# Editing a minibinder against a bacterial acylphosphatase

Target acylphosphatase: MTIATKITVHGKVQGVFYRASAQKKAQDLGIVGWIQNLVEGTVEIFAQGSEAALIEFKAWCIEGPPQAKVSDLTSHEAETNPSLTSFQILNG

Starting 65-residue binder: MTKEEFEREFRRFARRRRRKGERPPRLSREILEILYEYYRRNGPGLEAFLRRLYRIQLRRYRKSY

The predicted pose of the binder on its target:
Amino acid sequence: MTIATKITVHGKVQGVFYRASAQKKAQDLGIVGWIQNLVEGTVEIFAQGSEAALIEFKAWCIEGPPQAKVSDLTSHEAETNPSLTSFQILNG
Amino acid sequence: MTKEEFEREFRRFARRRRRKGERPPRLSREILEILYEYYRRNGPGLEAFLRRLYRIQLRRYRKSY
Repeated sequence: MTIATKITVHGKVQGVFYRASAQKKAQDLGIVGWIQNLVEGTVEIFAQGSEAALIEFKAWCIEGPPQAKVSDLTSHEAETNPSLTSFQILNG
Repeated sequence: MTKEEFEREFRRFARRRRRKGERPPRLSREILEILYEYYRRNGPGLEAFLRRLYRIQLRRYRKSY
């Protein structure tokens, strides 16, 4: 069963290769969606995939890449988007 | 392991990282649920999981008990 979640990541998470690392992890897990930096310094993610893949992905998001220092993570269920076929980094 | 026991172990792990001058993620309800669900689905190996995630072992727990 495919579900979707929207994730917001706080901390030292911009300028540390967070988005690129998250994209690679999402691709490895078969997750589609997108990721973008927000002006307030957070990272916003829409992730869609199996429940098991999303649990693994969220656990990774709490750690992040080596240069990141995640201070908090929030998420909520989101409506699935069947048209998504890849995990993209947005310019935002 | 129960959710309460898991939470206790995670908080102990996070205190260790704070003593090393690091700023661990907040122990929000949502973070604890994510980590508990991950642990529950992946079976034993909580110490190895937390070590990888936070690069700290929970050996004090075993030594203390």

The site spans a target helix, including Ile55 through Glu63, the following loop, and a strand from Ser71 to Ser75. The binder starts with its second helix against the target's helix and strand, while its third helix supplies a salt bridge. All structures here are computer models, and the binding outcomes are predicted from them, not measured.

Each step edits the incumbent, the best binder so far.

## Step 1: position 38

Suppose tyrosine 38 is changed to alanine. Would the binder be a poorer one?

No, it is predicted to be about as good, and the incumbent stays. Tyr38 rests against target Ile55, Glu56 and Ala59, whereas alanine only grazes Ile55 and Ala59. Binder Arg41 also loses a salt bridge, but new contacts may compensate, including one from binder Arg55 to target Glu63.

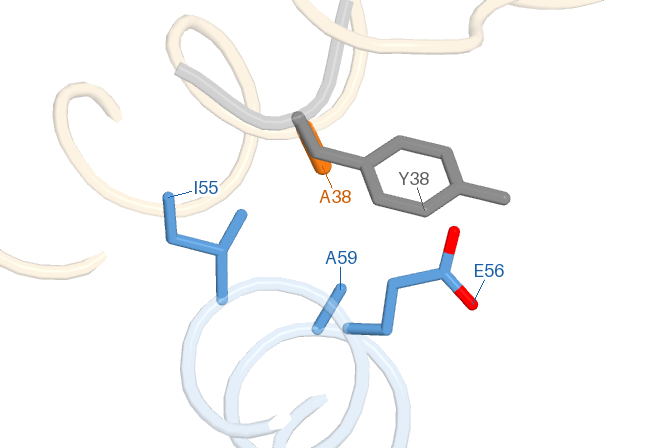
Tyrosine 38 (gray, old) to alanine (orange, new), with target Ile55, Glu56 and Ala59 in blue. Here and below, any dashes link polar atoms that lie close in one sampled model; the discussion ignores those that don't recur across predictions.

## Step 2: position 37

Would changing glutamate 37 to lysine loosen the binder's grip?

No, the modelled grip tightens, and the edit is kept. Both side chains lie against target Ile55, while binder Arg41 trades its salt bridge with target Glu51 for contact with Ala52. A positive charge may suit this patch better than a negative one, since target Glu51 and Glu56 are nearby.

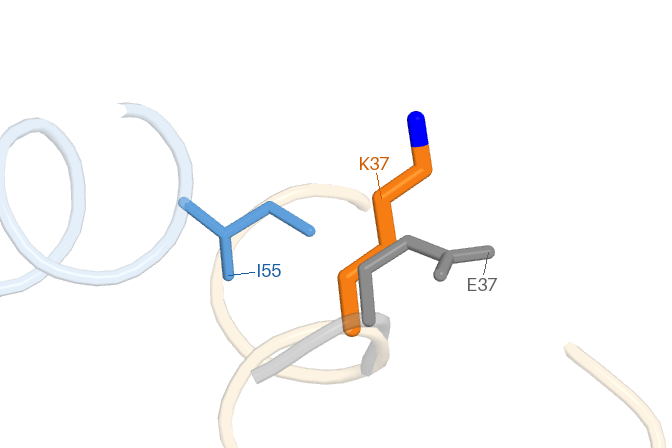
Glutamate 37 to lysine, beside target Ile55.

## Step 3: position 34

Does the isoleucine 34 to lysine variant outperform the incumbent?

No, it is predicted to underperform badly and is dropped. Ile34, in the second helix, sits against target Lys58 and Ile62. With lysine, the binder cannot be placed reliably, plausibly because a charge would be buried in a nonpolar contact beside another lysine.

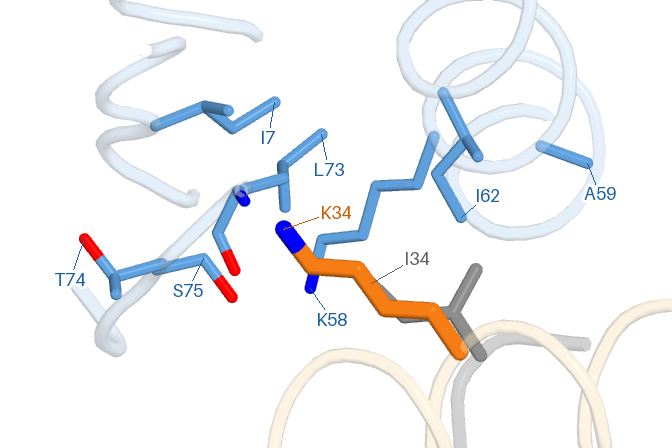
Isoleucine 34 to lysine, laid onto the earlier pose, near target Lys58, Ala59, Ile62 and Leu73.

## Step 4: position 52

After changing arginine 52 to asparagine, does the binder bind more or less avidly?

Less avidly, the prediction says, so arginine stays. From the third helix, Arg52 forms a salt bridge with target Glu63. Asparagine, shorter and uncharged, finds no lasting partner, and binder Glu30 also loses a hydrogen bond to target Ser75. Both losses may contribute.

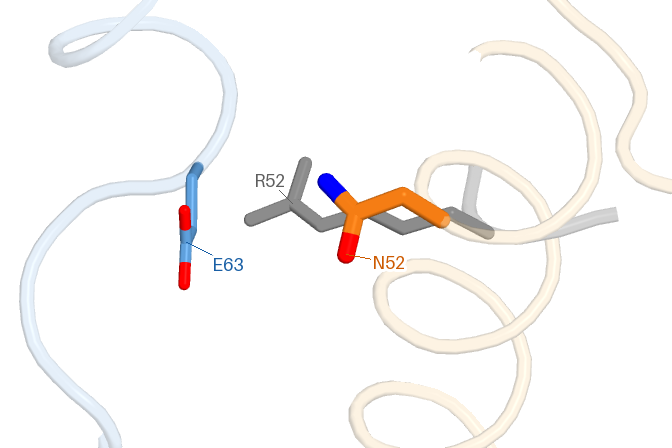
Arginine 52 to asparagine, with target Glu63.

## Step 5: positions 56 and 63

Are isoleucine 56 to leucine and lysine 63 to glutamate, together, neutral for binding?

No, the pair is computed to be detrimental, and neither is kept. Either side chain at binder position 56 touches target Glu63, and the binder's own residue 63, in a loop, has no stable contact. Binder Glu30 gains a hydrogen bond to the target backbone, while binder Arg41 leaves target Ile55. These shifts offer no clear explanation.

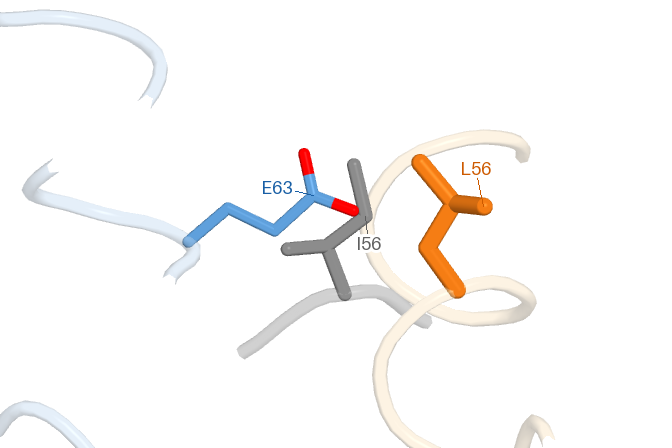
Isoleucine 56 to leucine beside target Glu63, with the old binder laid onto the new pose.

## Step 6: positions 30, 34 and 63

Do glutamate 30 to glutamine, isoleucine 34 to tyrosine and lysine 63 to aspartate strengthen, weaken or preserve binding?

They weaken it greatly, by the computed estimate, and are discarded. In the incumbent, Glu30 touches target Leu73 and Thr74 and hydrogen-bonds to Ser75. The variant yields no trustworthy arrangement. Tyrosine may be too bulky for Ile34's place against the target helix, though no edit is isolated.

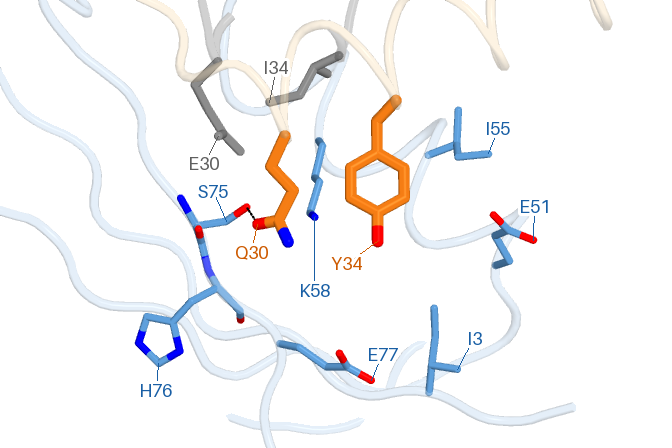
Isoleucine 34 to tyrosine and glutamate 30 to glutamine, near target Ile55, Lys58 and Ser75.

## Step 7: positions 31, 35 and 63

Suppose we change isoleucine 31 to leucine, leucine 35 to threonine and lysine 63 to arginine. Would binding be poorer?

Yes, far poorer in the prediction, so the incumbent stands. Binder Ile31 and Leu35 both press on target Ile62, with Ile31 also reaching Asp72. The variant's placement is uncertain. Reshaping one side chain and making the other small and polar may spoil the nonpolar cover over Ile62.

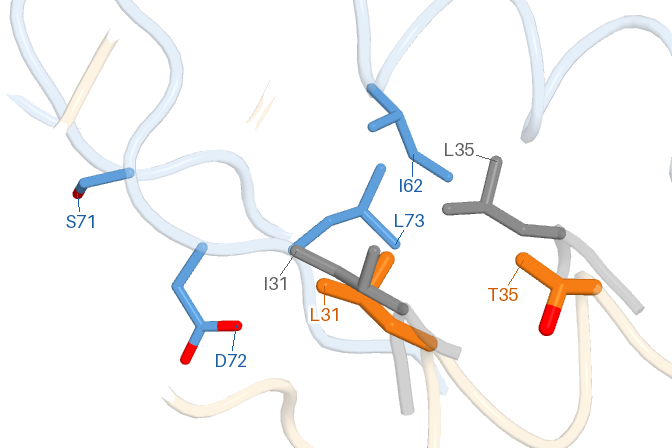
Isoleucine 31 to leucine and leucine 35 to threonine, with target Ile62, Ser71, Asp72 and Leu73.

## Step 8: positions 2 and 60

With threonine 2 to serine and arginine 60 to asparagine, would the binder lose grip?

No, its predicted grip tightens greatly, and this becomes the incumbent. Binder Arg60 hydrogen-bonds to the backbone of target Pro65 and Ala68 and touches Lys69. Asn60 instead bonds to the backbone of Ile62 and Val70 and nestles against Lys69 and Val70. Binder Arg59 also gains a bond to the backbone of target Glu63.

Asparagine's short amide can both donate and accept hydrogen bonds, which may draw the third helix closer to the loop. Binder residue 2 makes no lasting contact, so Asn60 is the likelier cause, although it is not tested alone.

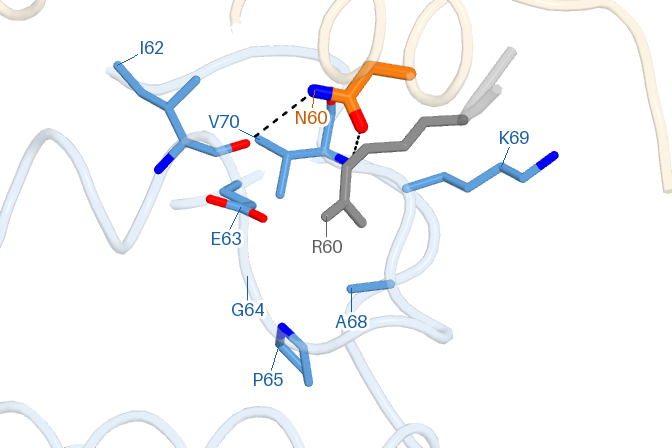
Arginine 60 to asparagine, with target Ile62, Pro65, Ala68, Lys69 and Val70.

## Step 9: positions 20, 30 and 37

Does a variant with lysine 20 to arginine, glutamate 30 to serine and lysine 37 to leucine outperform the incumbent?

No, its computed binding falls far short, and it is set aside. Ser30 keeps contact with target Thr74 but loses Leu73 and the hydrogen bond to Ser75, and binder Asn60 no longer nestles against target Val70. Leu37 still meets target Ile55, and residue 20 stays out of the interface. Serine's short reach is a plausible, unproven cause.

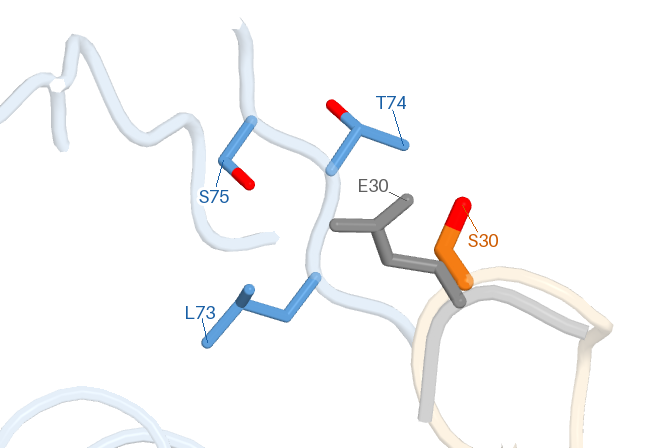
Glutamate 30 to serine, with target Leu73, Thr74 and Ser75.

## Step 10: position 37

After changing lysine 37 to glutamate, is binding more or less avid?

Much less avid, as modelled, so lysine stays. Lys37 lies against target Ile55, which glutamate now only brushes. This reversal agrees in direction with step 2 and suggests that a carboxylate fits poorly beside a nonpolar residue with acidic neighbours.

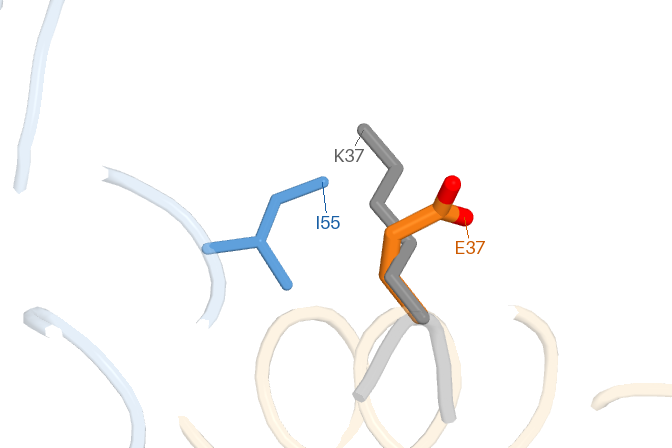
Lysine 37 to glutamate, beside target Ile55.

## Step 11: positions 37, 41 and 59

Is the combination of lysine 37 to leucine, arginine 41 to leucine and arginine 59 to lysine neutral?

No, it is predicted to be beneficial, and all three edits carry forward. Both leucines offer nonpolar surface to target Ile55, though position 41 gives up Ala52. Lys59 retains arginine's hydrogen bonds to the backbone of target Glu63 and Ala68, and adds contact with Glu63 and Pro66 and a backbone hydrogen bond to Lys69.

The credit cannot be divided. Still, position 37 apparently needs no positive charge, and Leu37 looks less likely to explain step 9.

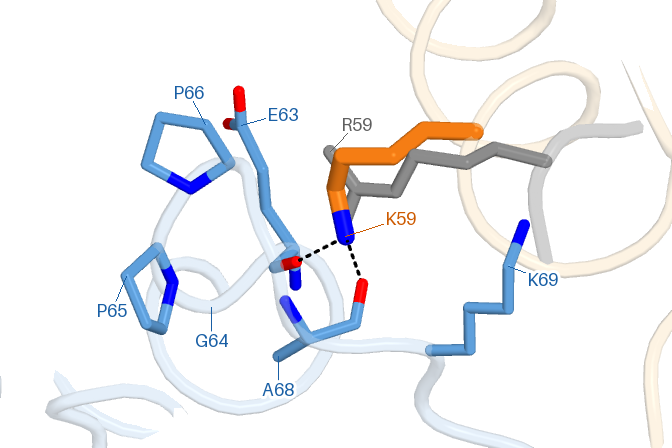
Arginine 59 to lysine, with target Glu63, Pro66, Ala68 and Lys69.

## Step 12: positions 24 and 38

What is the best estimate for proline 24 to valine with tyrosine 38 to leucine: stronger, weaker or preserved binding?

Far weaker, by this prediction, and the pair is rejected. Tyr38 contacts target Glu56 and Ala59, while Pro24 sits in a binder loop without a steady partner. The variant has no dependable docking position. Since alanine is tolerated at 38 in step 1, losing proline's rigidity may matter, but the incumbent has changed since then.

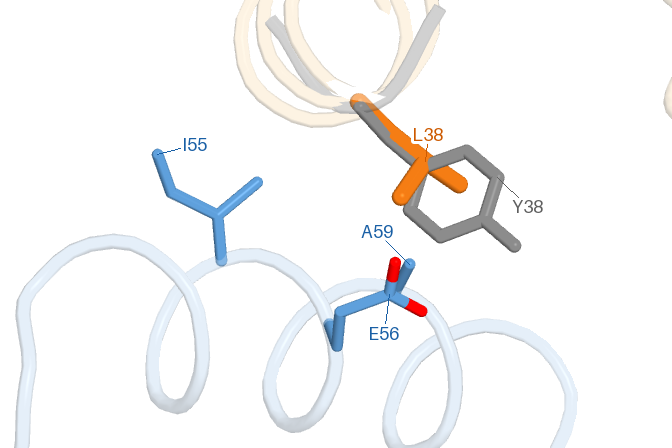
Tyrosine 38 to leucine, with target Ile55, Glu56 and Ala59.

## Step 13: positions 30, 38 and 41

Suppose the edits are glutamate 30 to arginine, tyrosine 38 to phenylalanine and leucine 41 to methionine. Is the binder poorer?

Yes, it is expected to be much poorer, and the incumbent remains. No reliable complex emerges. Glu30 hydrogen-bonds to both the side chain and backbone of target Ser75, and arginine cannot replace it as an acceptor. That seems more disruptive than the two milder edits facing the target helix, though they may contribute.

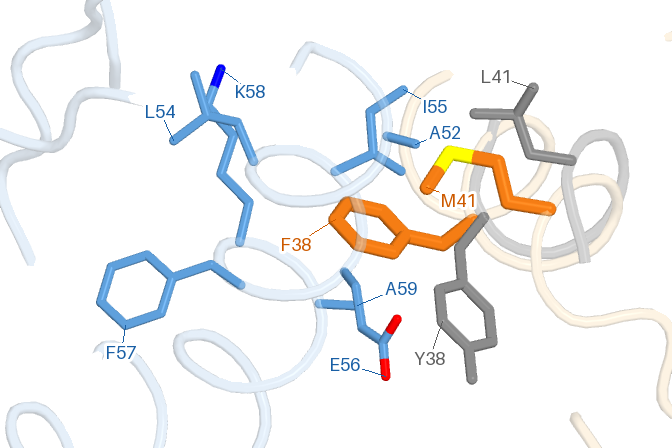
Tyrosine 38 to phenylalanine and leucine 41 to methionine, laid onto the earlier pose, near target Ala52, Ile55, Glu56 and Ala59.

## Step 14: positions 30, 37 and 38

Would glutamate 30 to serine, leucine 37 to glutamate and tyrosine 38 to alanine loosen the grip?

Yes, the computed grip loosens sharply, and none is kept. Ser30 bonds to target Asp72 and the Leu73 backbone instead of Ser75. Glu37 and Ala38 only skim the target helix, and binder Ile34 loses target Ala59. New polar contacts, including a salt bridge from binder Arg52 to target Glu56, apparently cannot repay these losses.

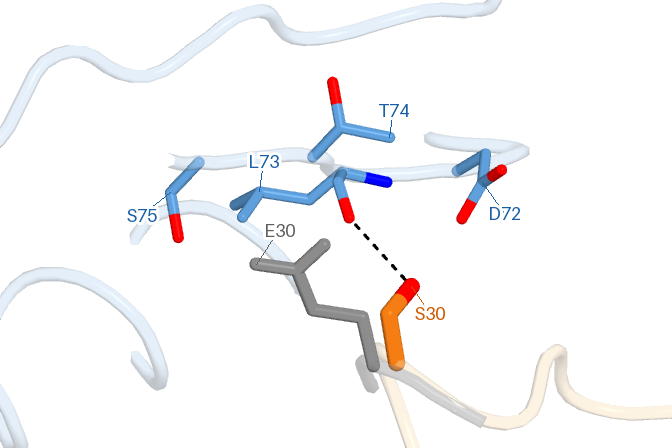
Glutamate 30 to serine, with target Asp72, Leu73, Thr74 and Ser75.

## Step 15: position 34

Does the isoleucine 34 to phenylalanine variant outperform the incumbent?

No, it is predicted to do far worse, so isoleucine stays. Ile34 fits among target Lys58, Ala59 and Ile62, whereas the variant cannot be positioned with confidence. Being nonpolar seems insufficient here, and the ring is probably too large.

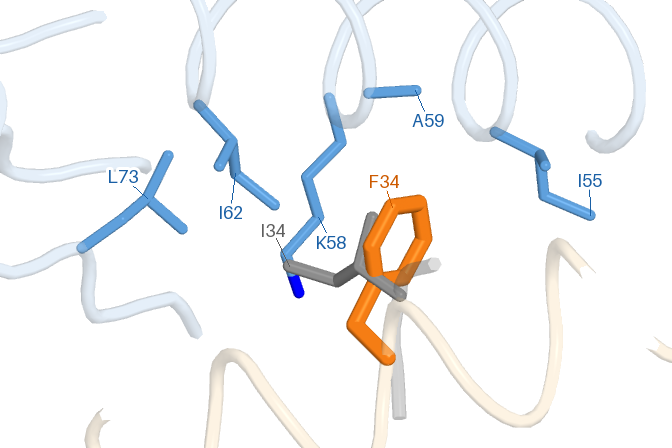
Isoleucine 34 to phenylalanine, with target Ile55, Lys58, Ala59, Ile62 and Leu73.

## Step 16: positions 34, 37 and 59

After isoleucine 34 to valine, leucine 37 to asparagine and lysine 59 to proline, is binding more or less avid?

Far less avid, the model suggests, and the edits are dropped. Val34 and Asn37 keep the same target partners. Pro59 loses all of lysine's steady contacts, and binder Asn60 loses its bonds to the backbone of target Ile62 and Val70. Proline lacks a backbone NH and may distort the third helix, though the other edits could share the blame.

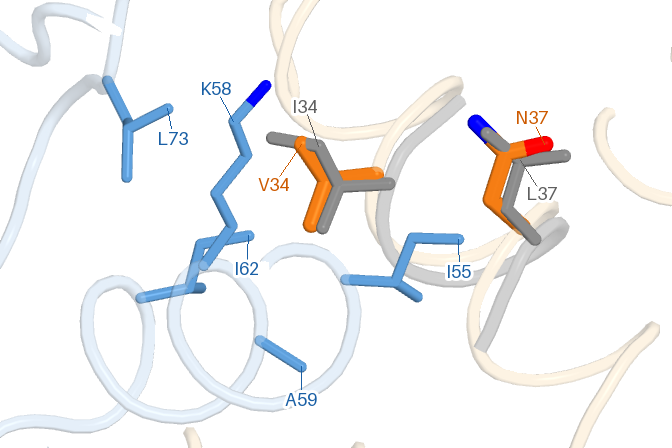
Isoleucine 34 to valine and leucine 37 to asparagine, with target Ile55, Lys58, Ala59 and Ile62.

## Which design comes out best?

The design from step 11 does, with a confidently modelled interface and far better predicted binding than the start. Its net edits are threonine 2 to serine, glutamate 37 to leucine, arginine 41 to leucine, arginine 59 to lysine and arginine 60 to asparagine.

Final binder: MSKEEFEREFRRFARRRRRKGERPPRLSREILEILYLYYRLNGPGLEAFLRRLYRIQLKNYRKSY

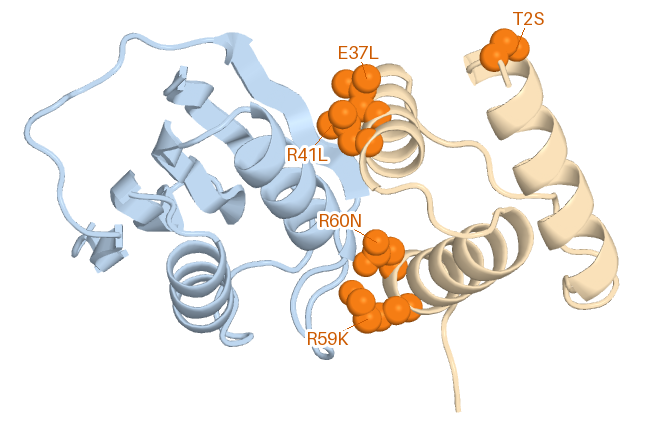
The final complex, with the target pale blue, the binder pale orange and side chains that differ from the start as orange spheres.

## What does this target want from a binder?

The predictions favor a nonpolar face on the binder's second helix: Ile31, Ile34 and Leu35 around target Ile62, and Leu37 and Leu41 against target Ile55. Lysine also serves at 37. Tyr38 extends this face, although alanine can replace it in the starting design.

Around that face, they favor specific polar partners. Binder Glu30 bonds to target Ser75, binder Arg52 pairs with target Glu63, and binder Lys59 and Asn60 engage the target backbone in and beside the loop.

Single edits argue against lysine or phenylalanine at binder position 34, glutamate at 37 and asparagine at 52. Combined edits warn, less conclusively, against replacing binder Glu30 or Pro24, disturbing Ile31 and Leu35, or putting proline at 59.